# A minibinder against ribosomal protein bS20

The target was bS20, a protein of the small ribosomal subunit, from an Acidobacteriota bacterium. Its site combined a short loop with a helical surface on which arginines lay among nonpolar and aromatic side chains.

Target sequence: MPNVKSAEKRMRQNVRRRSNNRRRRSEMRTEIKRFRQLLSDKKVDDARDVLKGVYSVIDRTAQHGVIHSNTAARYKSRLAKHLNESAS

Starting design, a 93-residue minibinder: SEERRRWLEEMRRFYQEQARRLYAEAARELKRRSPRPTEAQIEAAIERVQRELAAILEAELARQGRPSSALDEFYYEVDDDSPAFEFVRAVRQ

Predicted starting complex, target first:
């Protein structure tokens, strides 16, 4: 089996993987920014309504290995804290 | 704004430098104690590094005269787990 062809396939897979990871990270950050913007605009009820969807995106991002599970847990905890602080 | 973008780039570089240093130290320490570390040991090491990074970032924000709320912007905009994944690969080998 030619090792050169295996290495070339691995390189193409790595480029595709890195691009997908950047896209997934960007999508996650967009949803977090939407939540933070709602809180900044004092739309606490709207922010509360989207939070579970934001958690889902964070969890999927961790499932794809883009962020570590500890990072996902930290993000969700801090988002909940921000919602609670804005509600008081 | 361009000022905010430059700040985020500087913080990204600062984070990367500190994260890589701390994870390299953690990898050396963990492999010395446990040449085949358990998953629980690996996770505990990552958690410890992440707590240290948070403290370092908070101290740097304070030095810059920025409010602690700027830390949230960092976590969501700049934070990068590449050093953590490199650490996992290094200690599992």
């Amino acid at each position: 089996m030619p090792n050169v062809k295996s290495a070339e396939k691995r390189m193409r897979q790595n480029v595709r993987r890195r691009s997908n990871n950047r896209r997934r990270r960007s999508e996650m950050r967009t949803e977090i920014k939407r939540f933070r913007q709602l809180l900044s605009d004092k739309k606490v009820d709207d922010a509360r309504d989207v939070l579970k969807g934001v958690y889902s995106v964070i969890d999927r991002t961790a499932q794809h290995g883009v962020i570590h599970s500890n990072t996902a847990a930290r993000y969700k905890s801090r988002l909940a804290k921000h919602l609670n602080e804005s509600a008081s | 704004s361009e000022e905010r973008r430059r700040w985020l780039e500087e913080m990204r570089r600062f984070y990367q430098e500190q994260a890589r240093r701390l994870y390299a130290e953690a990898a050396r320490e963990l492999k010395r104690r446990s040449p085949r570390p358990t998953e629980a040991q690996i996770e505990a090491a990552i958690e410890r590094v992440q707590r240290e990074l948070a403290a370092i970032l908070e101290a740097e924000l304070a030095r810059q005269g920025r409010p602690s709320s700027a830390l949230d912007e960092f976590y969501y905009e700049v934070d990068d787990d590449s050093p953590a994944f490199e650490f996992v690969r290094a200690v599992r080998q």

Every structure and every effect on binding described here came from computation, not experiment. Each mutant was made from the running best and compared with it, and all mutations were in the binder.

## Helix 3 and the target's arginines

Mutant E73D, evaluated against the target, showed essentially no change in predicted affinity. Glu73, in binder helix 3, had only grazed target Arg36, whereas the shorter aspartate formed a salt bridge with it. Elsewhere, binder Gln50 lost its hydrogen bond to target Arg74, so one polar contact may have offset another. The starting design remained the running best.

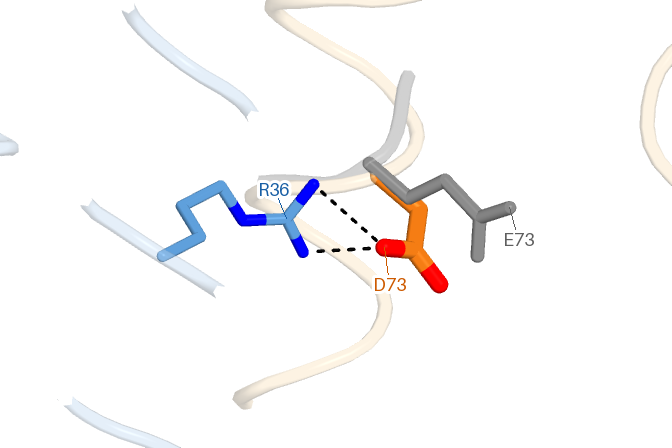
E73D beside target Arg36, with the old side chain in gray, the new one in orange and the target in blue. In every panel, a dashed line is a polar contact in that particular model; the discussion ignores those that don't recur across predictions.

When V78A was introduced into the running best, predicted binding held steady. Valine and alanine at this helix 3 position both made only glancing contact with target Arg29, which suggested that valine's extra bulk contributed little. The mutation was not kept.

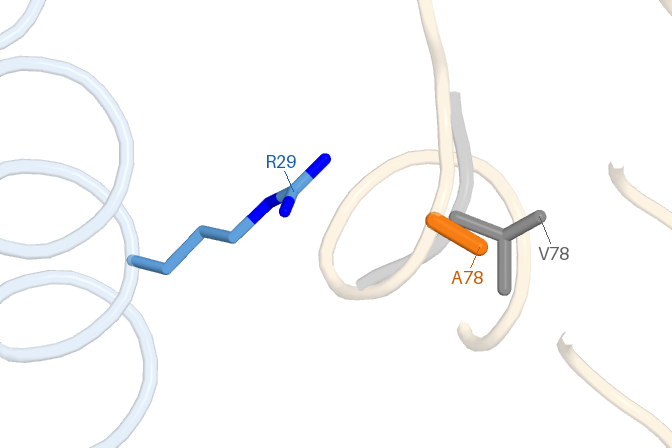
V78A beside target Arg29.

## Around the target's loop

The binder was changed by I46S, and predicted binding was impaired. Ile46, in helix 2, had rested against target His68. With serine, the binder could not be placed reliably, so there were no new contacts to read. A small polar side chain probably could not replace the nonpolar surface that isoleucine offered the histidine ring, and Ile46 stayed.

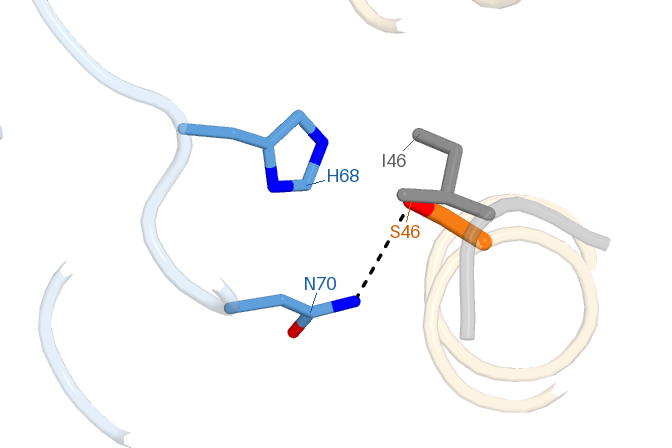
I46S with target His68 and Asn70.

With F85D, predicted binding went down sharply. Phe85, in binder helix 4, had lain across target Gly65, Val66, Ile67 and His68, and the aspartate mutant had no dependable bound arrangement. Losing the broad ring and setting a charge against a largely nonpolar stretch were both plausible costs. Phe85 was retained.

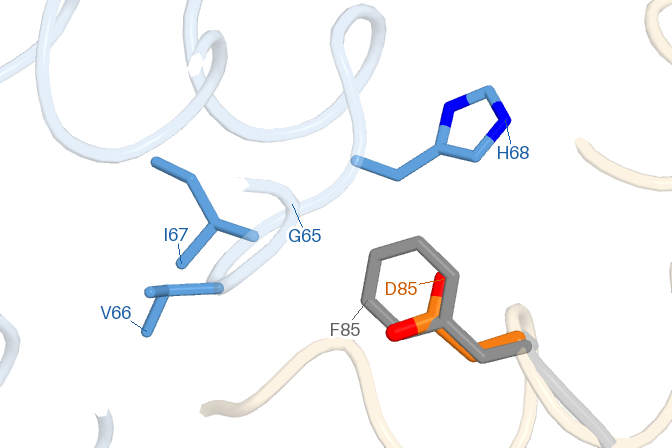
F85D laid onto the earlier design's pose, with target Gly65, Val66, Ile67 and His68.

Mutant D81T showed a loss in predicted affinity. Asp81, in the binder loop between helices 3 and 4, had nestled against target Ile67 and Thr71 while hydrogen bonding to Thr71 and the backbone of His68. The threonine mutant's position on the target was uncertain. A hydroxyl on a branched side chain apparently could not stand in for the carboxylate, and the mutation was dropped.

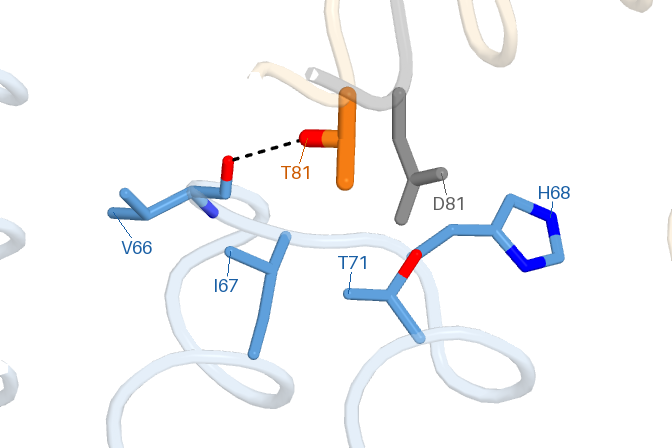
D81T with target Val66, Ile67, His68 and Thr71.

When A84L was introduced, predicted binding improved greatly. Ala84, in binder helix 4, had made no lasting contact, but leucine reached target His68 and settled against it. Binder Gln50 gained packing with target Asn70 and Arg74, as did binder Tyr75 with the target's own Tyr75. Meanwhile, target Arg74 lost its hydrogen bond with binder Gln50 and its salt bridge with binder Asp79, and binder Phe85 came away from target Gly65. Covering the histidine with a larger nonpolar side chain probably helped outweigh those losses. This mutant became the running best.

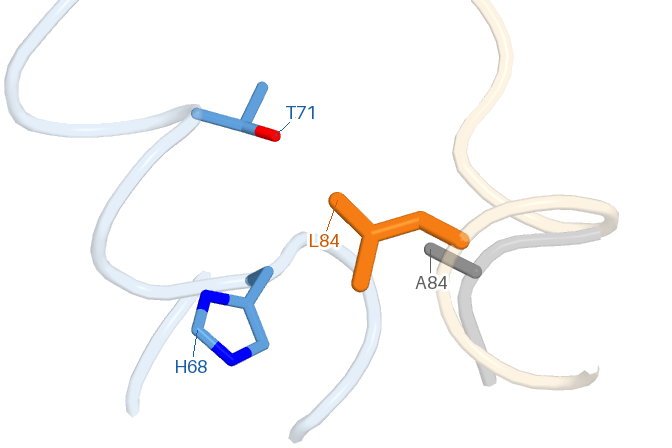
A84L with target His68 and Thr71.

The binder was next changed by D81V, and a severe impairment of predicted binding followed. Valine's side chain could supply neither of aspartate's hydrogen bonds to target His68 and Thr71, and no trustworthy complex emerged. Although the position lay against target Ile67, nonpolar contact alone seemed insufficient. Asp81 stayed.

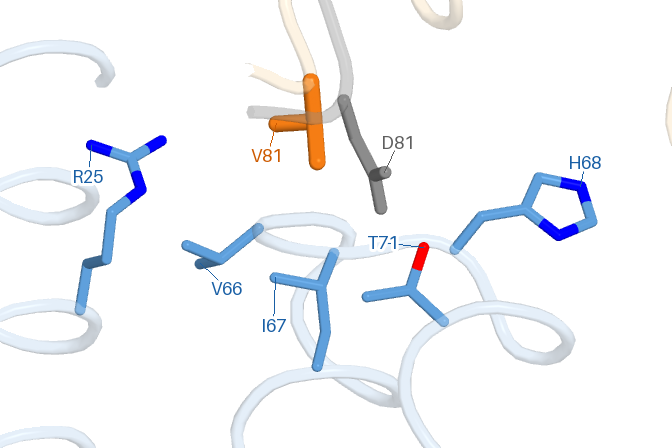
D81V with target Arg25, Val66, Ile67, His68 and Thr71.

## Helices 2 and 4, from target His68 to Arg78

With R51M, predicted binding stayed put. Arg51, in binder helix 2, had just brushed target Arg74, and methionine did the same. Removing a positive charge near an arginine might have relieved repulsion, but this position was apparently too peripheral for that to matter. The running best was unchanged.

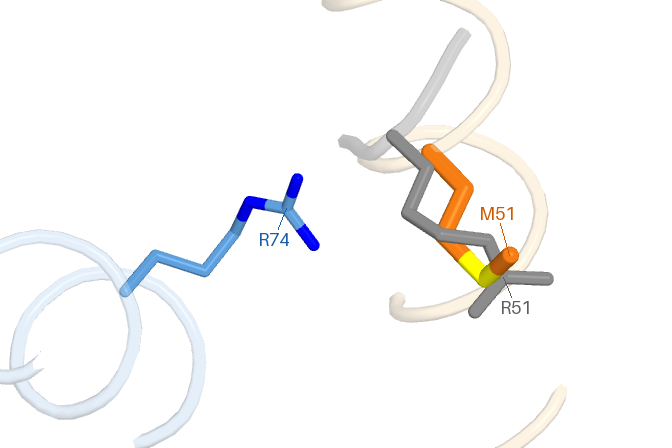
R51M beside target Arg74.

Mutant L84E showed a large loss in predicted affinity. Leucine had leaned on target His68, whereas glutamate left the binder without a convincing placement. Together with the alanine comparison, this suggested that the position needed nonpolar surface as well as reach. Leu84 was kept.

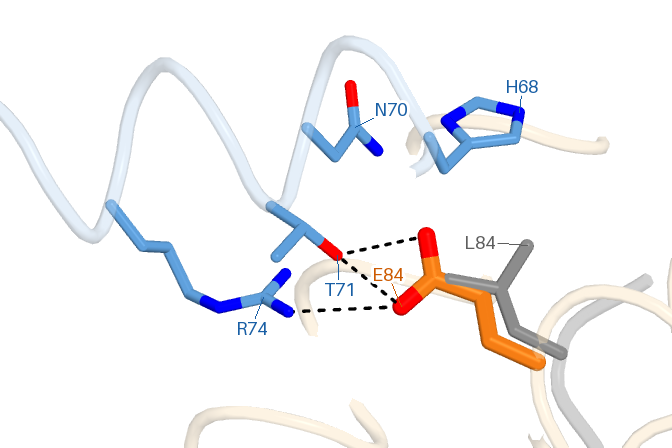
L84E with target His68, Asn70, Thr71 and Arg74.

When Q50N, A54E, L84I and F85A were introduced together, predicted binding declined steeply. In binder helix 2, Gln50 had hydrogen bonded to target Thr71 and lain against Asn70 and Arg74, but the shorter asparagine only skimmed the latter two. Binder Glu54 formed a salt bridge with target Arg78, where alanine had merely brushed Arg74. In helix 4, Ile84 preserved the contact with target His68, while Ala85 lost phenylalanine's hold on the target loop. Binder Asp81 also lost its packing with target Thr71. Removal of the ring was a plausible cause, given F85D, but no single mutation could be blamed. None was carried forward.

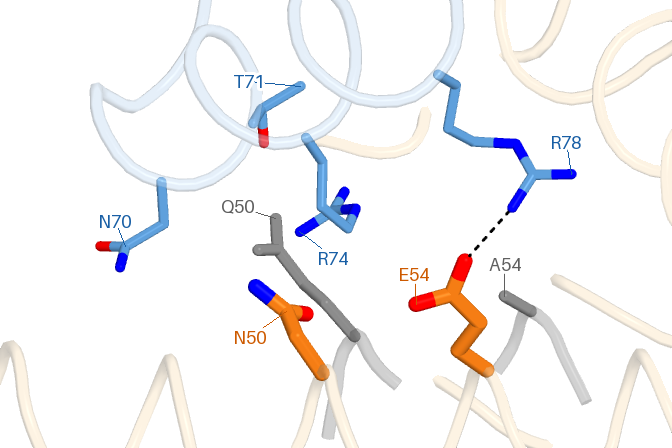
Q50N and A54E with target Asn70, Thr71, Arg74 and Arg78.

## Acidic side chains of helix 3 and the following loop

The binder was changed by E73Q, with no net effect on predicted binding. In place of glutamate's faint contact with target Arg36, glutamine made a backbone hydrogen bond to it and rested against target His82. However, binder Ile46 and Gln50 lost packing with target Asn70, and Gln50 also with target Arg74. The gains and losses may have cancelled, and the mutation was not kept.

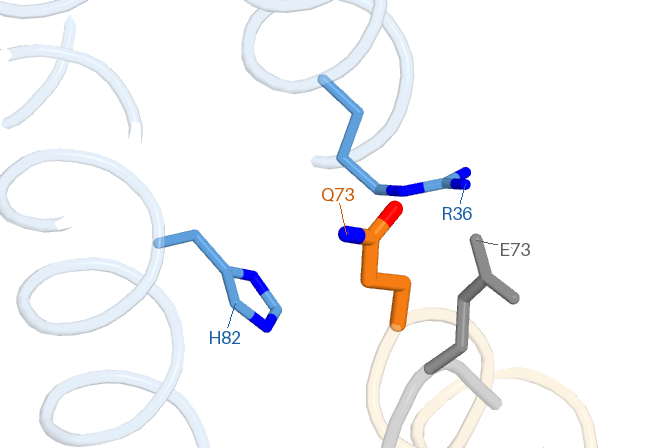
E73Q with target Arg36 and His82, the old binder laid onto the new pose.

With D81N, predicted binding went down sharply. Asparagine, though close to aspartate in shape, maintained none of the contacts with target Ile67, His68 and Thr71. The swap removed the charge and replaced a hydrogen-bond acceptor with a donor. Since threonine and valine had also fared poorly, the carboxylate itself seemed to matter, and binder Asp81 stayed.

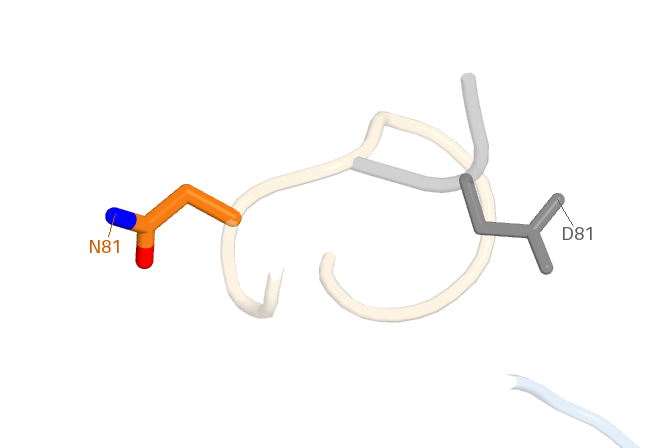
D81N, the old binder laid onto the new pose, with no target residue near enough to be drawn.

Mutant D72R showed a large loss in predicted affinity. Asp72, in binder helix 3, had formed a salt bridge with target Arg78, a backbone hydrogen bond with Arg36, and both a hydrogen bond and packing with His82. The arginine mutant could not be positioned with any certainty. Reversing the charge probably turned attraction into repulsion, although the added bulk could also have contributed. Asp72 was retained.

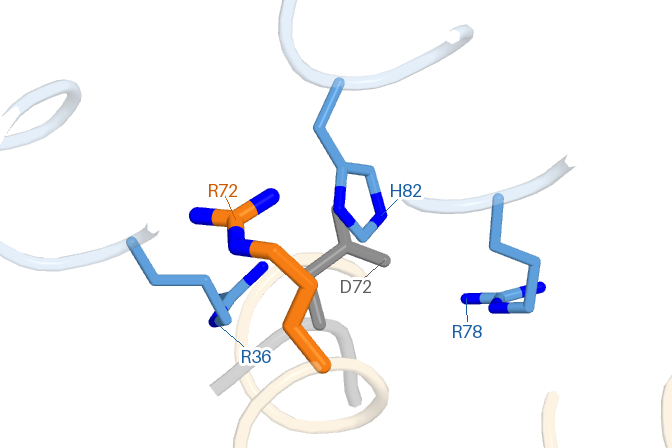
D72R laid onto the earlier design's pose, with target Arg36, Arg78 and His82.

## Around target Asn70 and Arg74

When E43S was introduced, predicted binding improved. Glu43, in binder helix 2, had made a backbone hydrogen bond to target Asn70. Serine kept it and added a side-chain hydrogen bond to the same residue. Either that bond or the removal of a long, charged side chain could have helped. This mutant became the running best, carrying A84L with it.

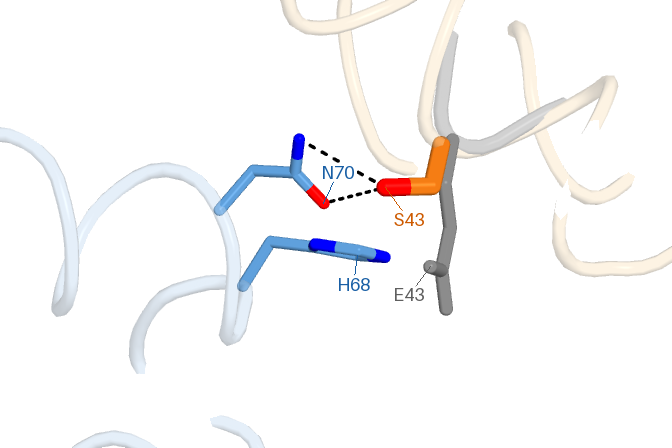
E43S with target His68 and Asn70.

The binder was then changed by E47A, E73D, V78A and D79E, and predicted binding was enhanced. In the binder loop, Asp79 had by then retained only slight contact with target Arg29. The longer glutamate made a backbone hydrogen bond to Arg29, a salt bridge with target Arg74 and a hydrogen bond to target Tyr75, restoring contacts seen in the starting design. Binder Asp73 formed a salt bridge with target Arg36, while binder Ala47 and Ala78 only grazed target Asn70 and Arg29, respectively. Binder Phe85 regained target Gly65, though binder Gln50 and Asp72 lost some packing.

E73D and V78A had each been neutral in the starting design, making D79E an appealing explanation. Still, E47A or the combination could have been responsible. All four were carried forward in the new running best.

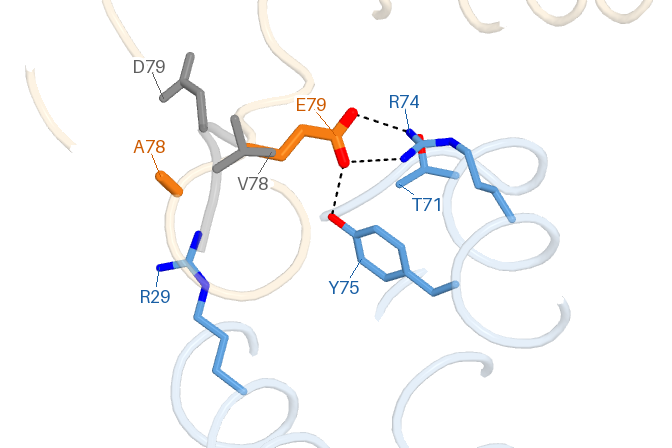
D79E and V78A with target Arg29, Thr71, Arg74 and Tyr75.

With S43T, predicted binding stayed about level. Threonine kept the backbone hydrogen bond to target Asn70 but lost the side-chain one, while binder Glu77 gained a salt bridge with target Arg36. Serine's extra bond therefore seemed dispensable, either because the new bridge compensated or because a small, uncharged residue was enough. Ser43 stayed.

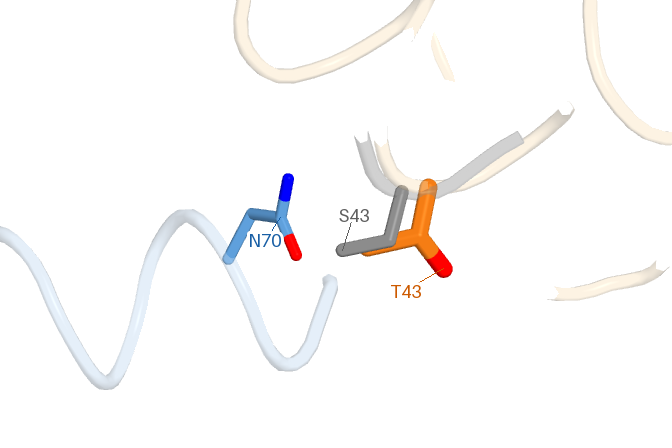
S43T beside target Asn70.

## The target's loop and the Arg29 helix

The mutant combining M11L, Q50M, F85Y and V88I showed a loss in predicted affinity. Binder position 11 remained out of steady contact, and position 88 still only brushed target His68. Binder Met50 lay against target Asn70 and Arg74 but gave up glutamine's hydrogen bond to Thr71. Binder Tyr85 hydrogen bonded to the backbone of target Gly65, Ile67 and His68, yet lost phenylalanine's packing with Gly65 and Val66. Helix 3 gained contacts, while binder Ser43 lost its bonds to target Asn70. The new polar contacts may not have repaid the cost of displacing water, but the mutations' effects could not be separated. None was kept.

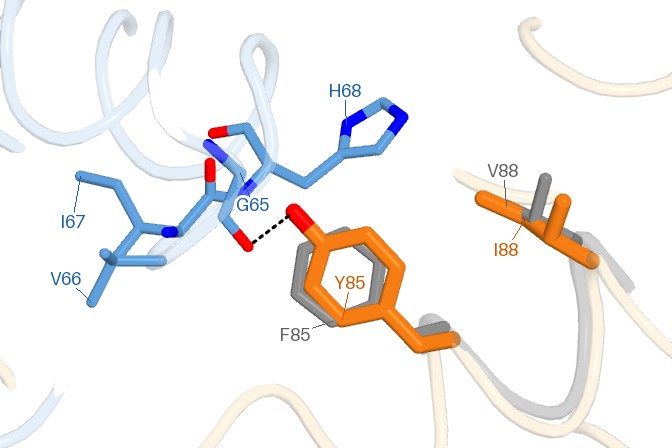
F85Y and V88I with target Gly65, Val66, Ile67 and His68.

When E77W was introduced, predicted binding declined. Tryptophan, in binder helix 3, kept glutamate's backbone hydrogen bond to target Arg29 and added packing against Arg29 and Lys33. Binder Glu79, however, lost its own backbone bond to that arginine. The ring may have disturbed its neighbor, and it removed a negative charge from a basic patch. Glu77 was retained.

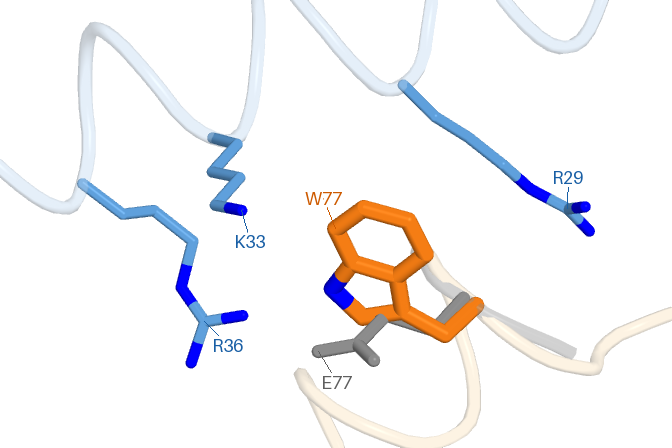
E77W with target Arg29, Lys33 and Arg36.

## The whole interface

The overall best design carried E43S, E47A, E73D, V78A, D79E and A84L. It was predicted to bind far better than the start, and its interface was modelled with confidence.

Final sequence: SEERRRWLEEMRRFYQEQARRLYAEAARELKRRSPRPTEAQISAAIARVQRELAAILEAELARQGRPSSALDDFYYEAEDDSPLFEFVRAVRQ

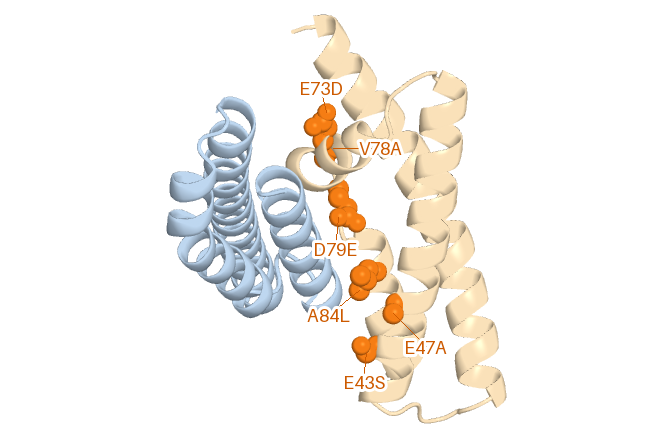
The final complex, with the target in pale blue, the binder in pale orange and side chains that differed from the start as orange spheres.

At the target's loop, the predictions favored substantial nonpolar side chains: binder Ile46 and Leu84 against target His68, and binder Phe85 across the whole loop. Beside them they favored aspartate specifically at binder position 81, bonded to target Thr71 and the His68 backbone. Near target Asn70, a small, uncharged serine or threonine suited binder position 43.

On the target's helices, the predictions favored acids facing arginines, most clearly binder Asp72 opposite target Arg78. Binder Asp73 and Glu79 paired with target Arg36 and Arg74, though they were favored only as part of a group. Binder Tyr75 and Tyr76 supplied broad aromatic packing but were never varied, and binder Gln50, bonded to target Thr71, was never varied alone.

The changes to avoid, by these predictions, were small or charged replacements for the nonpolar residues around target His68, neutral substitutes for binder Asp81, arginine at binder position 72 and tryptophan at 77. Extra contacts alone were no assurance of better predicted binding.